Side-chain replacements in a minibinder against Pseudomonas fructose-bisphosphate aldolase

Target sequence: MNTQNRYIPLSTNFTTIPVLVIDTNASLDDLQTSAYQRLQAASDLLETMTCVSLVTTCDKDFTHVTNAAYLLVREGCDLLQLVQQRTMALSRQVAQ

Starting binder sequence: NERLREMIQKIMKVIRKAISEINKILDKLEKAGESEDIEEMKAALEDAKASLQKILAELEAAA

Co-folded model of the target and the binder:
Amino acid sequence: MNTQNRYIPLSTNFTTIPVLVIDTNASLDDLQTSAYQRLQAASDLLETMTCVSLVTTCDKDFTHVTNAAYLLVREGCDLLQLVQQRTMALSRQVAQ
Amino acid sequence: NERLREMIQKIMKVIRKAISEINKILDKLEKAGESEDIEEMKAALEDAKASLQKILAELEAAA
């Protein structure tokens, strides 16, 4: 019966002490919205990069886009996993 | 409420599938970041984009 930690670290910190956290007091709707926003931003970024001419872009432009998309998708996934955990808890309450 | 139970189960299925597909997208992006071939990188990014668009459509339909 331990109290749930209010702040859960994002998997994208890559630091000794995590700086970026998810506030677990956020509503389920806000968690879902935040996840959607990150995934949509990644989708839009990838669409833009895949539509431009490769002749005028350099290798590091693709690396920069890939790294940015990775962070956005990773953070979206962290948020969806928390949404999944909260939805599973709700499912148990409804079953009782 | 049986309707509420069914809605929760449907949402759980969509989210579980989305997380699984997202992990595959993360693998594609990681490999694209390691690639030294621009055409290989572009193909990987296009594949990741298509997968992500499908996931977003499925998440929106479930909401």

The target was fructose-bisphosphate aldolase from Pseudomonas, possibly just one domain of it, and the binder was a 63-residue miniprotein with two helices. All structures and binding effects described here were inferred by computation, and none was measured.

The site was a long helical surface. Binder helix 1 followed the target from V94 and S91, past L80 and C77, to Y70 and T66. Helix 2 ran back over target F62, L46, L39 and Y36. Leucines and isoleucines supplied most of the contact, while binder Q9 and E60 made hydrogen bonds to target S91 and Y36, respectively. Each variant was built on the best design so far, the working design, and compared with it.

Replacement of L to F at position 56, in helix 2, gave far weaker predicted binding than the working design. The leucine had sat among target Y36, L39 and Q40, and with phenylalanine the binder could not be placed reliably. A rigid ring may have been too bulky there, although no trustworthy structure was available to show it.

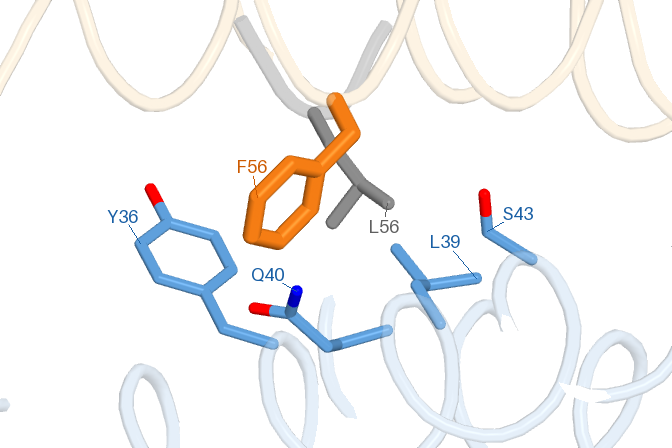
L to F at position 56, with the old side chain gray, the new one orange, and target Y36, L39, Q40 and S43 blue. Here and below, any dashes link polar atoms that lie close in one sampled model; the discussion ignores those that don't recur across predictions.

The outcome of L to T at position 29 was a large predicted loss of binding. This leucine, late in helix 1, had covered target T66, A69, Y70 and V73, and the variant had no dependable binding mode. Threonine is shorter, more polar and less comfortable in a helix, and any of those properties could have contributed.

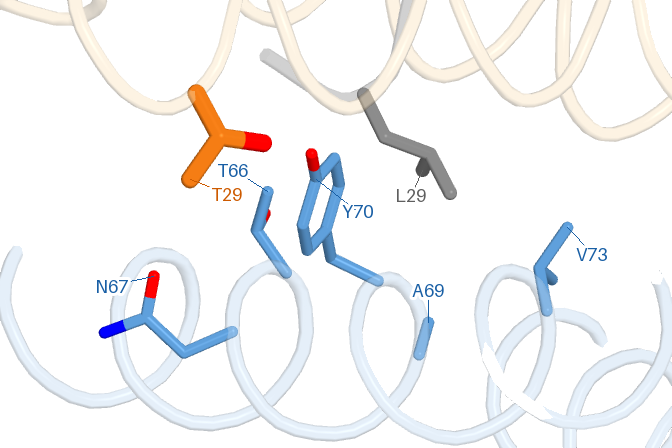
L to T at position 29, overlaid on the earlier design's pose beside target T66, N67, A69, Y70 and V73.

Once K to Q was made at position 42, the modelled interaction was severely undermined. The lysine, in helix 2, had only grazed target T50 and F62, yet with glutamine the position of the whole binder became uncertain. Such light contacts did not explain the loss; the missing positive charge was one possibility.

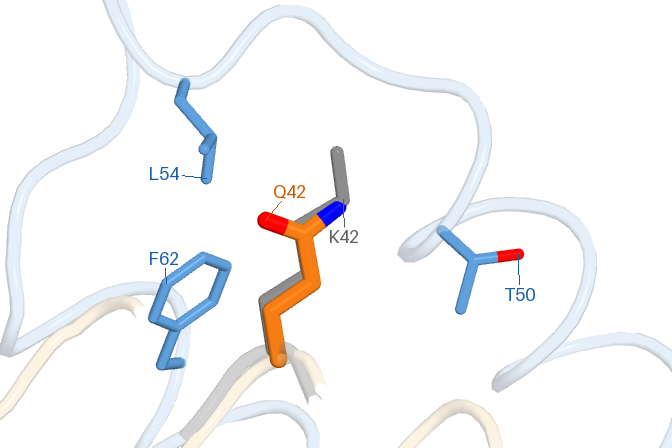
K to Q at position 42, with target T50, L54 and F62.

With L to Q at position 59, the computed verdict was no real change in binding, and the replacement was not kept. The leucine, near the end of helix 2, had been at the margin of target L39 and L80. Glutamine rested against target Y36, which binder L56 gave up, while binder I15 reached target V83 and binder L52 reached target V73. These shifts may have offset one another.

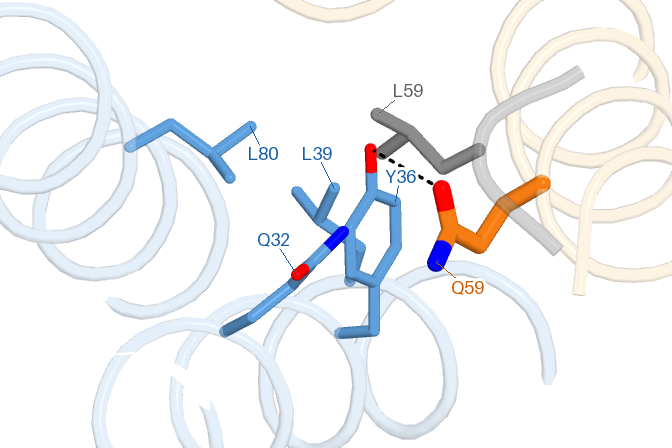
L to Q at position 59, with target Q32, Y36, L39 and L80.

For the binder carrying K to L at position 42 and L to K at position 56, predicted association was strongly disfavored, and no reliable complex emerged. The pair removed the charge near target F62 and put one where leucine had met target Y36, L39 and Q40. Both positions had already proved sensitive alone, so either could have been responsible.

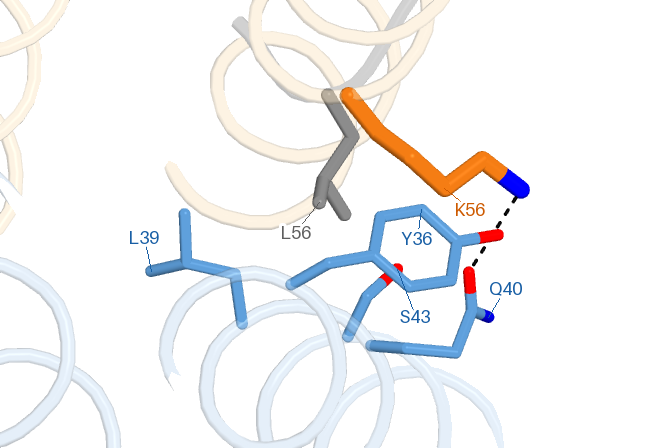
L to K at position 56, with target Y36, L39, Q40 and S43.

Against the working design, I to S at position 8 with K to I at position 49 was predicted to bind far more weakly. Binder I8 had lain against target L90, S91 and V94, and binder K49 along target L46 and E47. The variant could not be docked with any certainty. Serine offered less nonpolar surface, and isoleucine removed a positive charge beside an acidic residue, but their effects could not be separated.

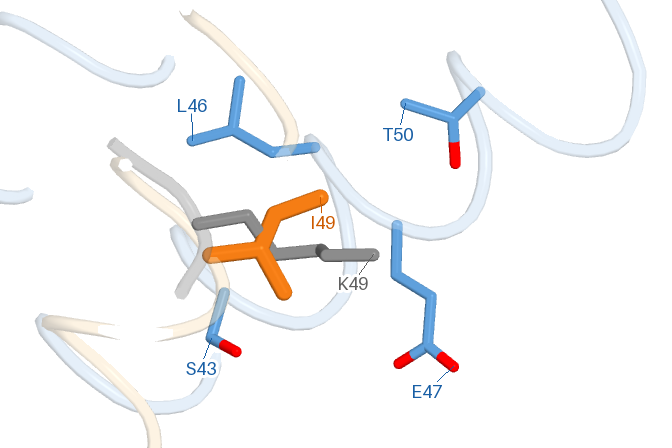
K to I at position 49, with target S43, L46, E47 and T50.

The result of L to A at position 52 was a steep fall in predicted binding. In the middle of helix 2, the leucine had filled the space against target L39, A42 and S43. Alanine left the binding mode unresolved, plausibly because a methyl group could not reach across that space.

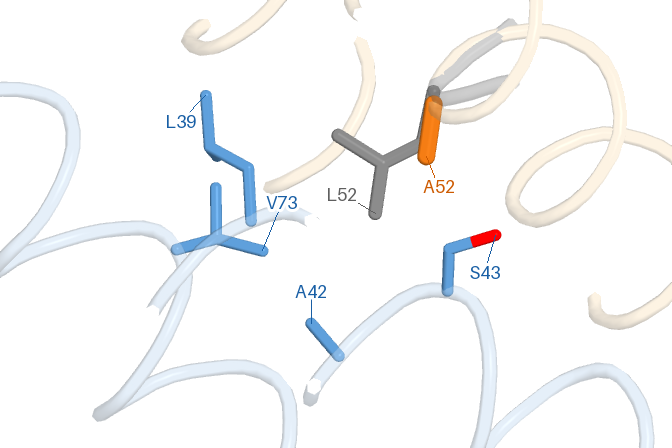
L to A at position 52, with target L39, A42, S43 and V73.

After E to V at position 46 and A to Y at position 48, the computed interaction was badly weakened. Binder E46 had leaned on target T50, and binder A48 had just brushed target L46. No credible arrangement was found for the variant. Valine might have destabilized helix 2, or tyrosine might have crowded its neighbors, but neither was tested alone.

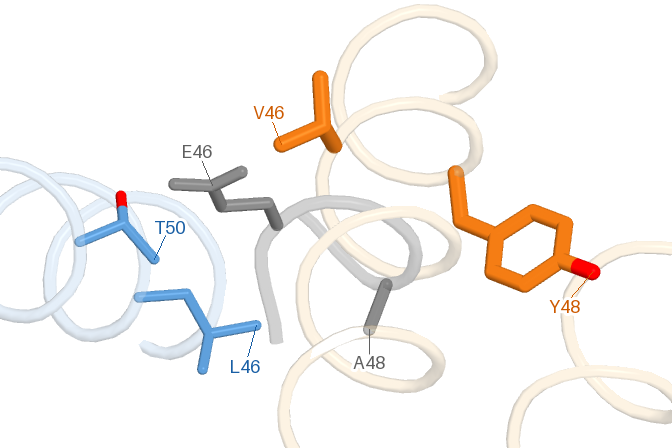
E to V at position 46 and A to Y at position 48, overlaid on the earlier design's pose beside target L46 and T50.

When L to W was introduced at position 26, the prediction was impaired binding. This helix 1 leucine had contacted target Y70, V73 and R74. Tryptophan kept Y70 and V73, exchanged R74 for A69, and hydrogen-bonded to the target backbone at T66. Contacts shifted along the helix: binder I15 gained target L80 and V83, for instance, while binder I19 lost target Q84 and binder L29 lost target A69. The large ring seemed to cost more in overall fit than its hydrogen bond returned.

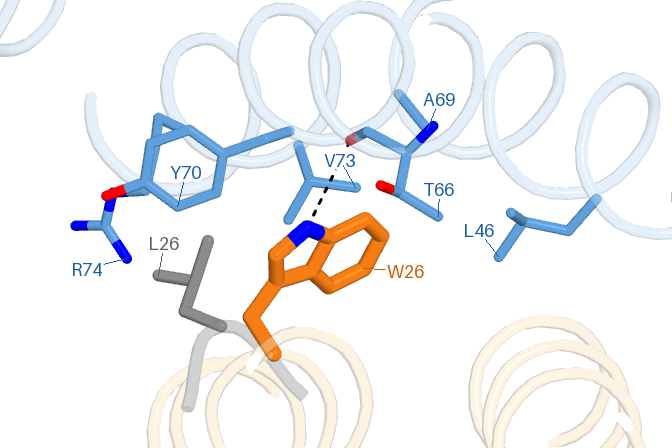
L to W at position 26, with target L46, T66, A69, Y70, V73 and R74.

For the variant with A to E at position 50 and E to K at position 60, predicted association was favored, and it became the working design. Position 50 made no lasting target contact with either residue. At position 60, the glutamate's hydrogen bond to target Y36 gave way to one from lysine to target Q40. That new partner might have helped, as might the redistributed charge on helix 2, so the credit belonged to the pair.

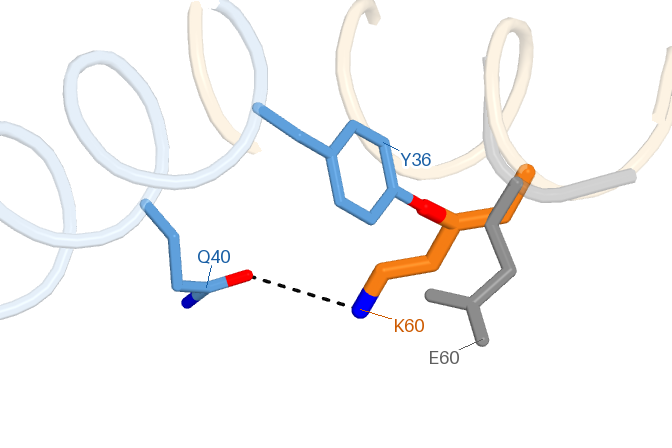
E to K at position 60, with target Y36 and Q40.

Combining L to E at position 4 with E to Q at position 30 gave predicted binding equivalent to the working design, and neither was carried forward. Glutamate at position 4 still lay against target V94, and position 30 still only skimmed target Y70. The start of helix 1 was probably exposed enough to accommodate a charge.

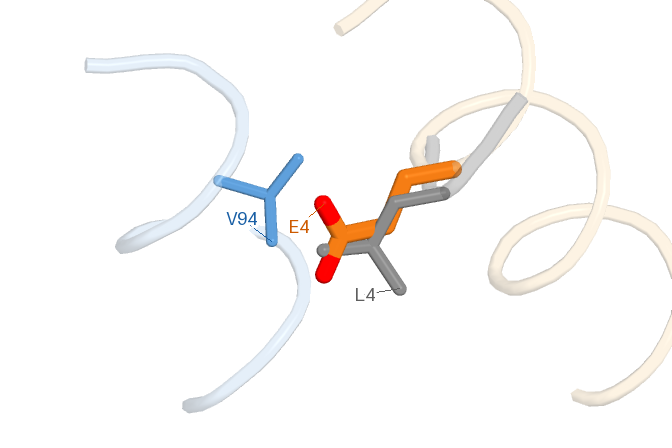
L to E at position 4, with target V94.

The outcome of L to F at both positions 26 and 45 was a large loss of modelled binding. Binder F26 traded target R74 for A69, as tryptophan had. In helix 2, F45 kept target L46 and F62 but traded T66 for V65. Binder I15 gained target V83, but binder L29 lost target A69 and V73, and binder I38 lost target D59. The rings may have displaced the segment between them, though their separate shares were unknown.

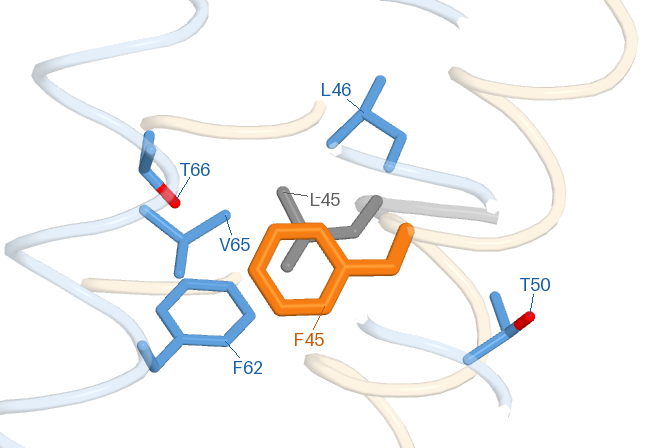
L to F at position 45, with target L46, T50, F62, V65 and T66.

Once N to A was made at position 23, the predicted interaction was preserved at about the same strength. The asparagine, midway along helix 1, had scarcely reached target C77, and alanine had no persistent contact. That marginal touch apparently mattered little. The working design kept its asparagine.

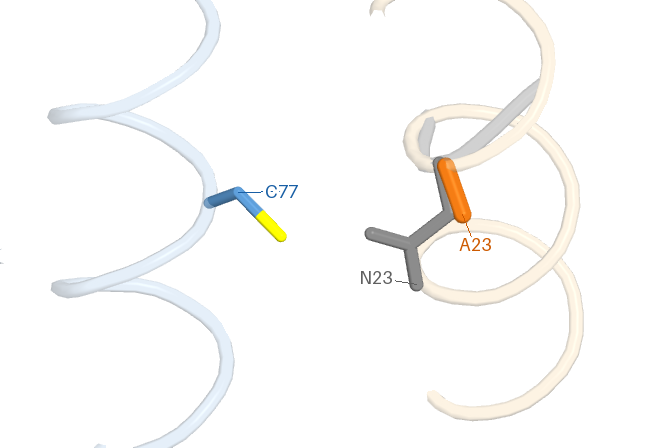
N to A at position 23, with target C77.

With K to E at position 42, the computed verdict was severe impairment. In the working design the lysine now rested on target F62, and glutamate did too, so packing did not account for the difference. Every replacement tried here had removed the positive charge and appeared in a far poorer variant. This suggested an electrostatic role, either toward the target or within the binder's own acidic surroundings.

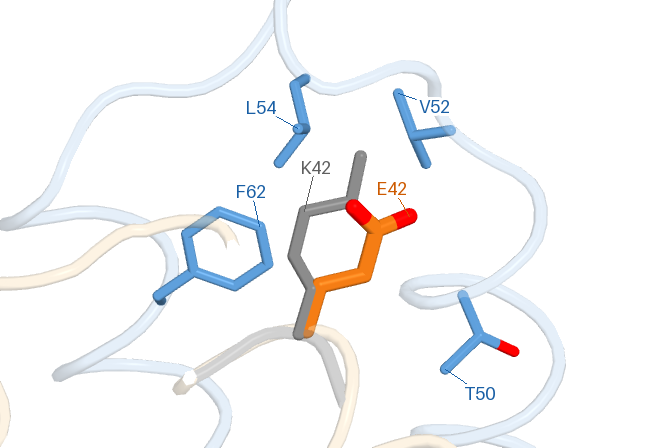
K to E at position 42, with target T50, V52, L54 and F62.

The binder carrying L to H at position 45 was predicted to associate more favorably, and it became the working design. Histidine retained target L46 and F62, added V65, and formed a hydrogen bond to T66, which leucine had merely lain against. Elsewhere, binder L52 gained target V73 as binder L29 lost it, and binder K49 lost target L46. Histidine probably suited this mixed patch because its compact ring could both pack and offer a polar partner, which neither leucine nor phenylalanine could do.

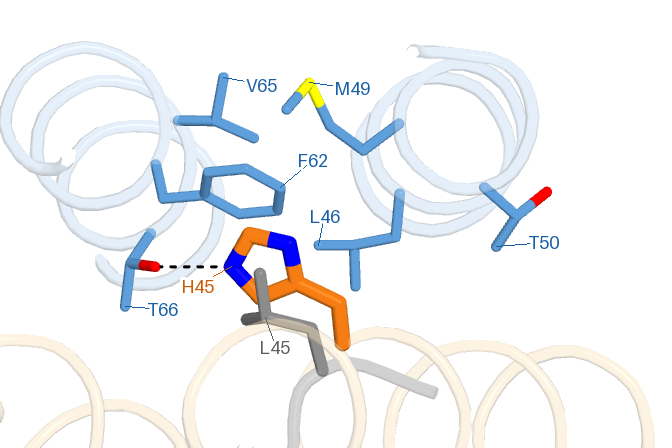
L to H at position 45, with target L46, M49, T50, F62, V65 and T66.

Together, I to T at position 15 and G to L at position 33 gave stronger predicted binding than the working design, and both were kept. Binder I15 had contacted target Q84, whereas threonine met L80 and V83 as well. At the end of helix 1, glycine had hardly reached target T63, T66 and N67, while leucine settled against T66, N67 and Y70. Binder E30 gained packing and a hydrogen bond with target Y70, and binder I11 reached target T87, although binder L29 lost target A69. Leucine may have filled unused space and steadied the helix, and threonine may have allowed a closer approach, but neither effect was isolated.

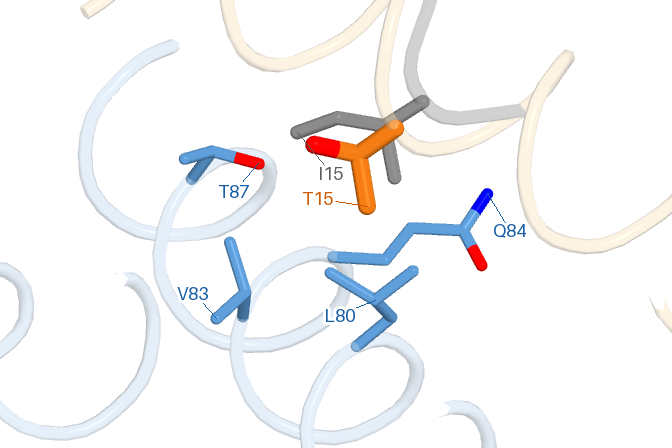
I to T at position 15, with target L80, V83, Q84 and T87.

The result of L to V at position 26 was no real change in predicted binding, so leucine stayed. Valine held target Y70 and R74 but lost V73, while binder I19 picked up target C77. Set beside the aromatic variants, this suggested that the position tolerated a smaller side chain more readily than a larger one.

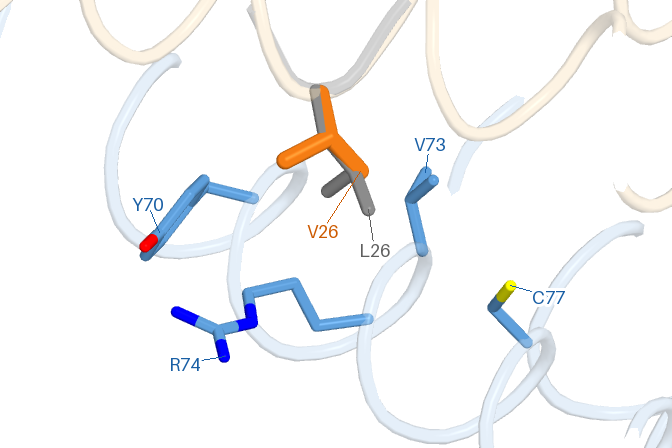
L to V at position 26, with target Y70, V73, R74 and C77.

After L to I at position 52, the modelled interaction held at about the working design's level, and the replacement was not adopted. Isoleucine kept target L39 and S43 but lost A42 and V73, and binder H45 lost target F62. Unlike alanine, it presumably retained enough nonpolar bulk to occupy the site.

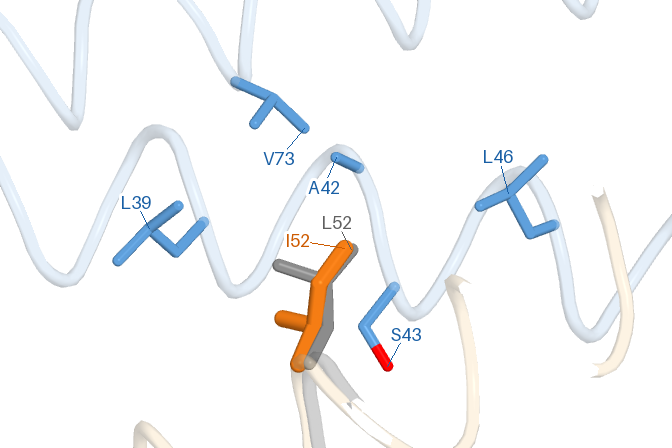
L to I at position 52, with target L39, A42, S43, L46 and V73.

When I to E was introduced at position 38, the prediction was essentially unchanged binding, and isoleucine was retained. At the start of helix 2, it had touched target D59 and F62, and glutamate kept only F62. The carboxylate could probably turn toward solvent, away from the like-charged D59.

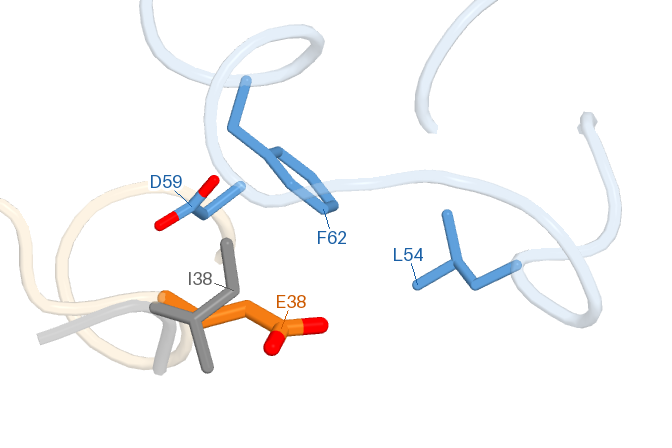
I to E at position 38, with target L54, D59 and F62.

The best design overall carried I to T at position 15, G to L at position 33, L to H at position 45, A to E at position 50 and E to K at position 60. It was predicted to bind far better than the starting design, and its interface was modelled with confidence.

Final binder sequence: NERLREMIQKIMKVTRKAISEINKILDKLEKALESEDIEEMKAAHEDAKESLQKILAELKAAA

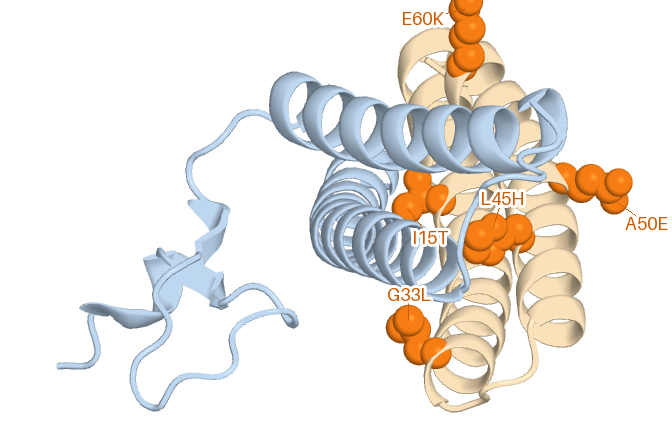
The whole final complex, with the target pale blue, the binder pale orange, and side chains that differ from the start as orange spheres.

The predictions favored a mainly aliphatic core of closely matched size: binder L26 and L29 around target Y70, binder L52 over target L39, A42 and S43, and binder L56 beside target Y36 and Q40. Valine was tolerated at position 26 and isoleucine at 52. Binder I8, M12, I19 and I22 extended this stripe, with binder Q9 hydrogen-bonded to target S91, although none of these was tested alone.

Around that core, the models favored histidine at position 45, hydrogen-bonded to target T66, and lysine at 42. Binder T15 with L33 was favored as a pair, as was binder E50 with K60. In the final complex K60 lay against target Y36, so its earlier hydrogen bond to target Q40 was not a fixed feature. Binder positions 4, 23, 38 and 59 accepted changes in polarity with little predicted effect.

The predictions argued against large aromatic rings at binder positions 26 and 56, against alanine at 52 or threonine at 29, and against removing or reversing the positive charge at 42.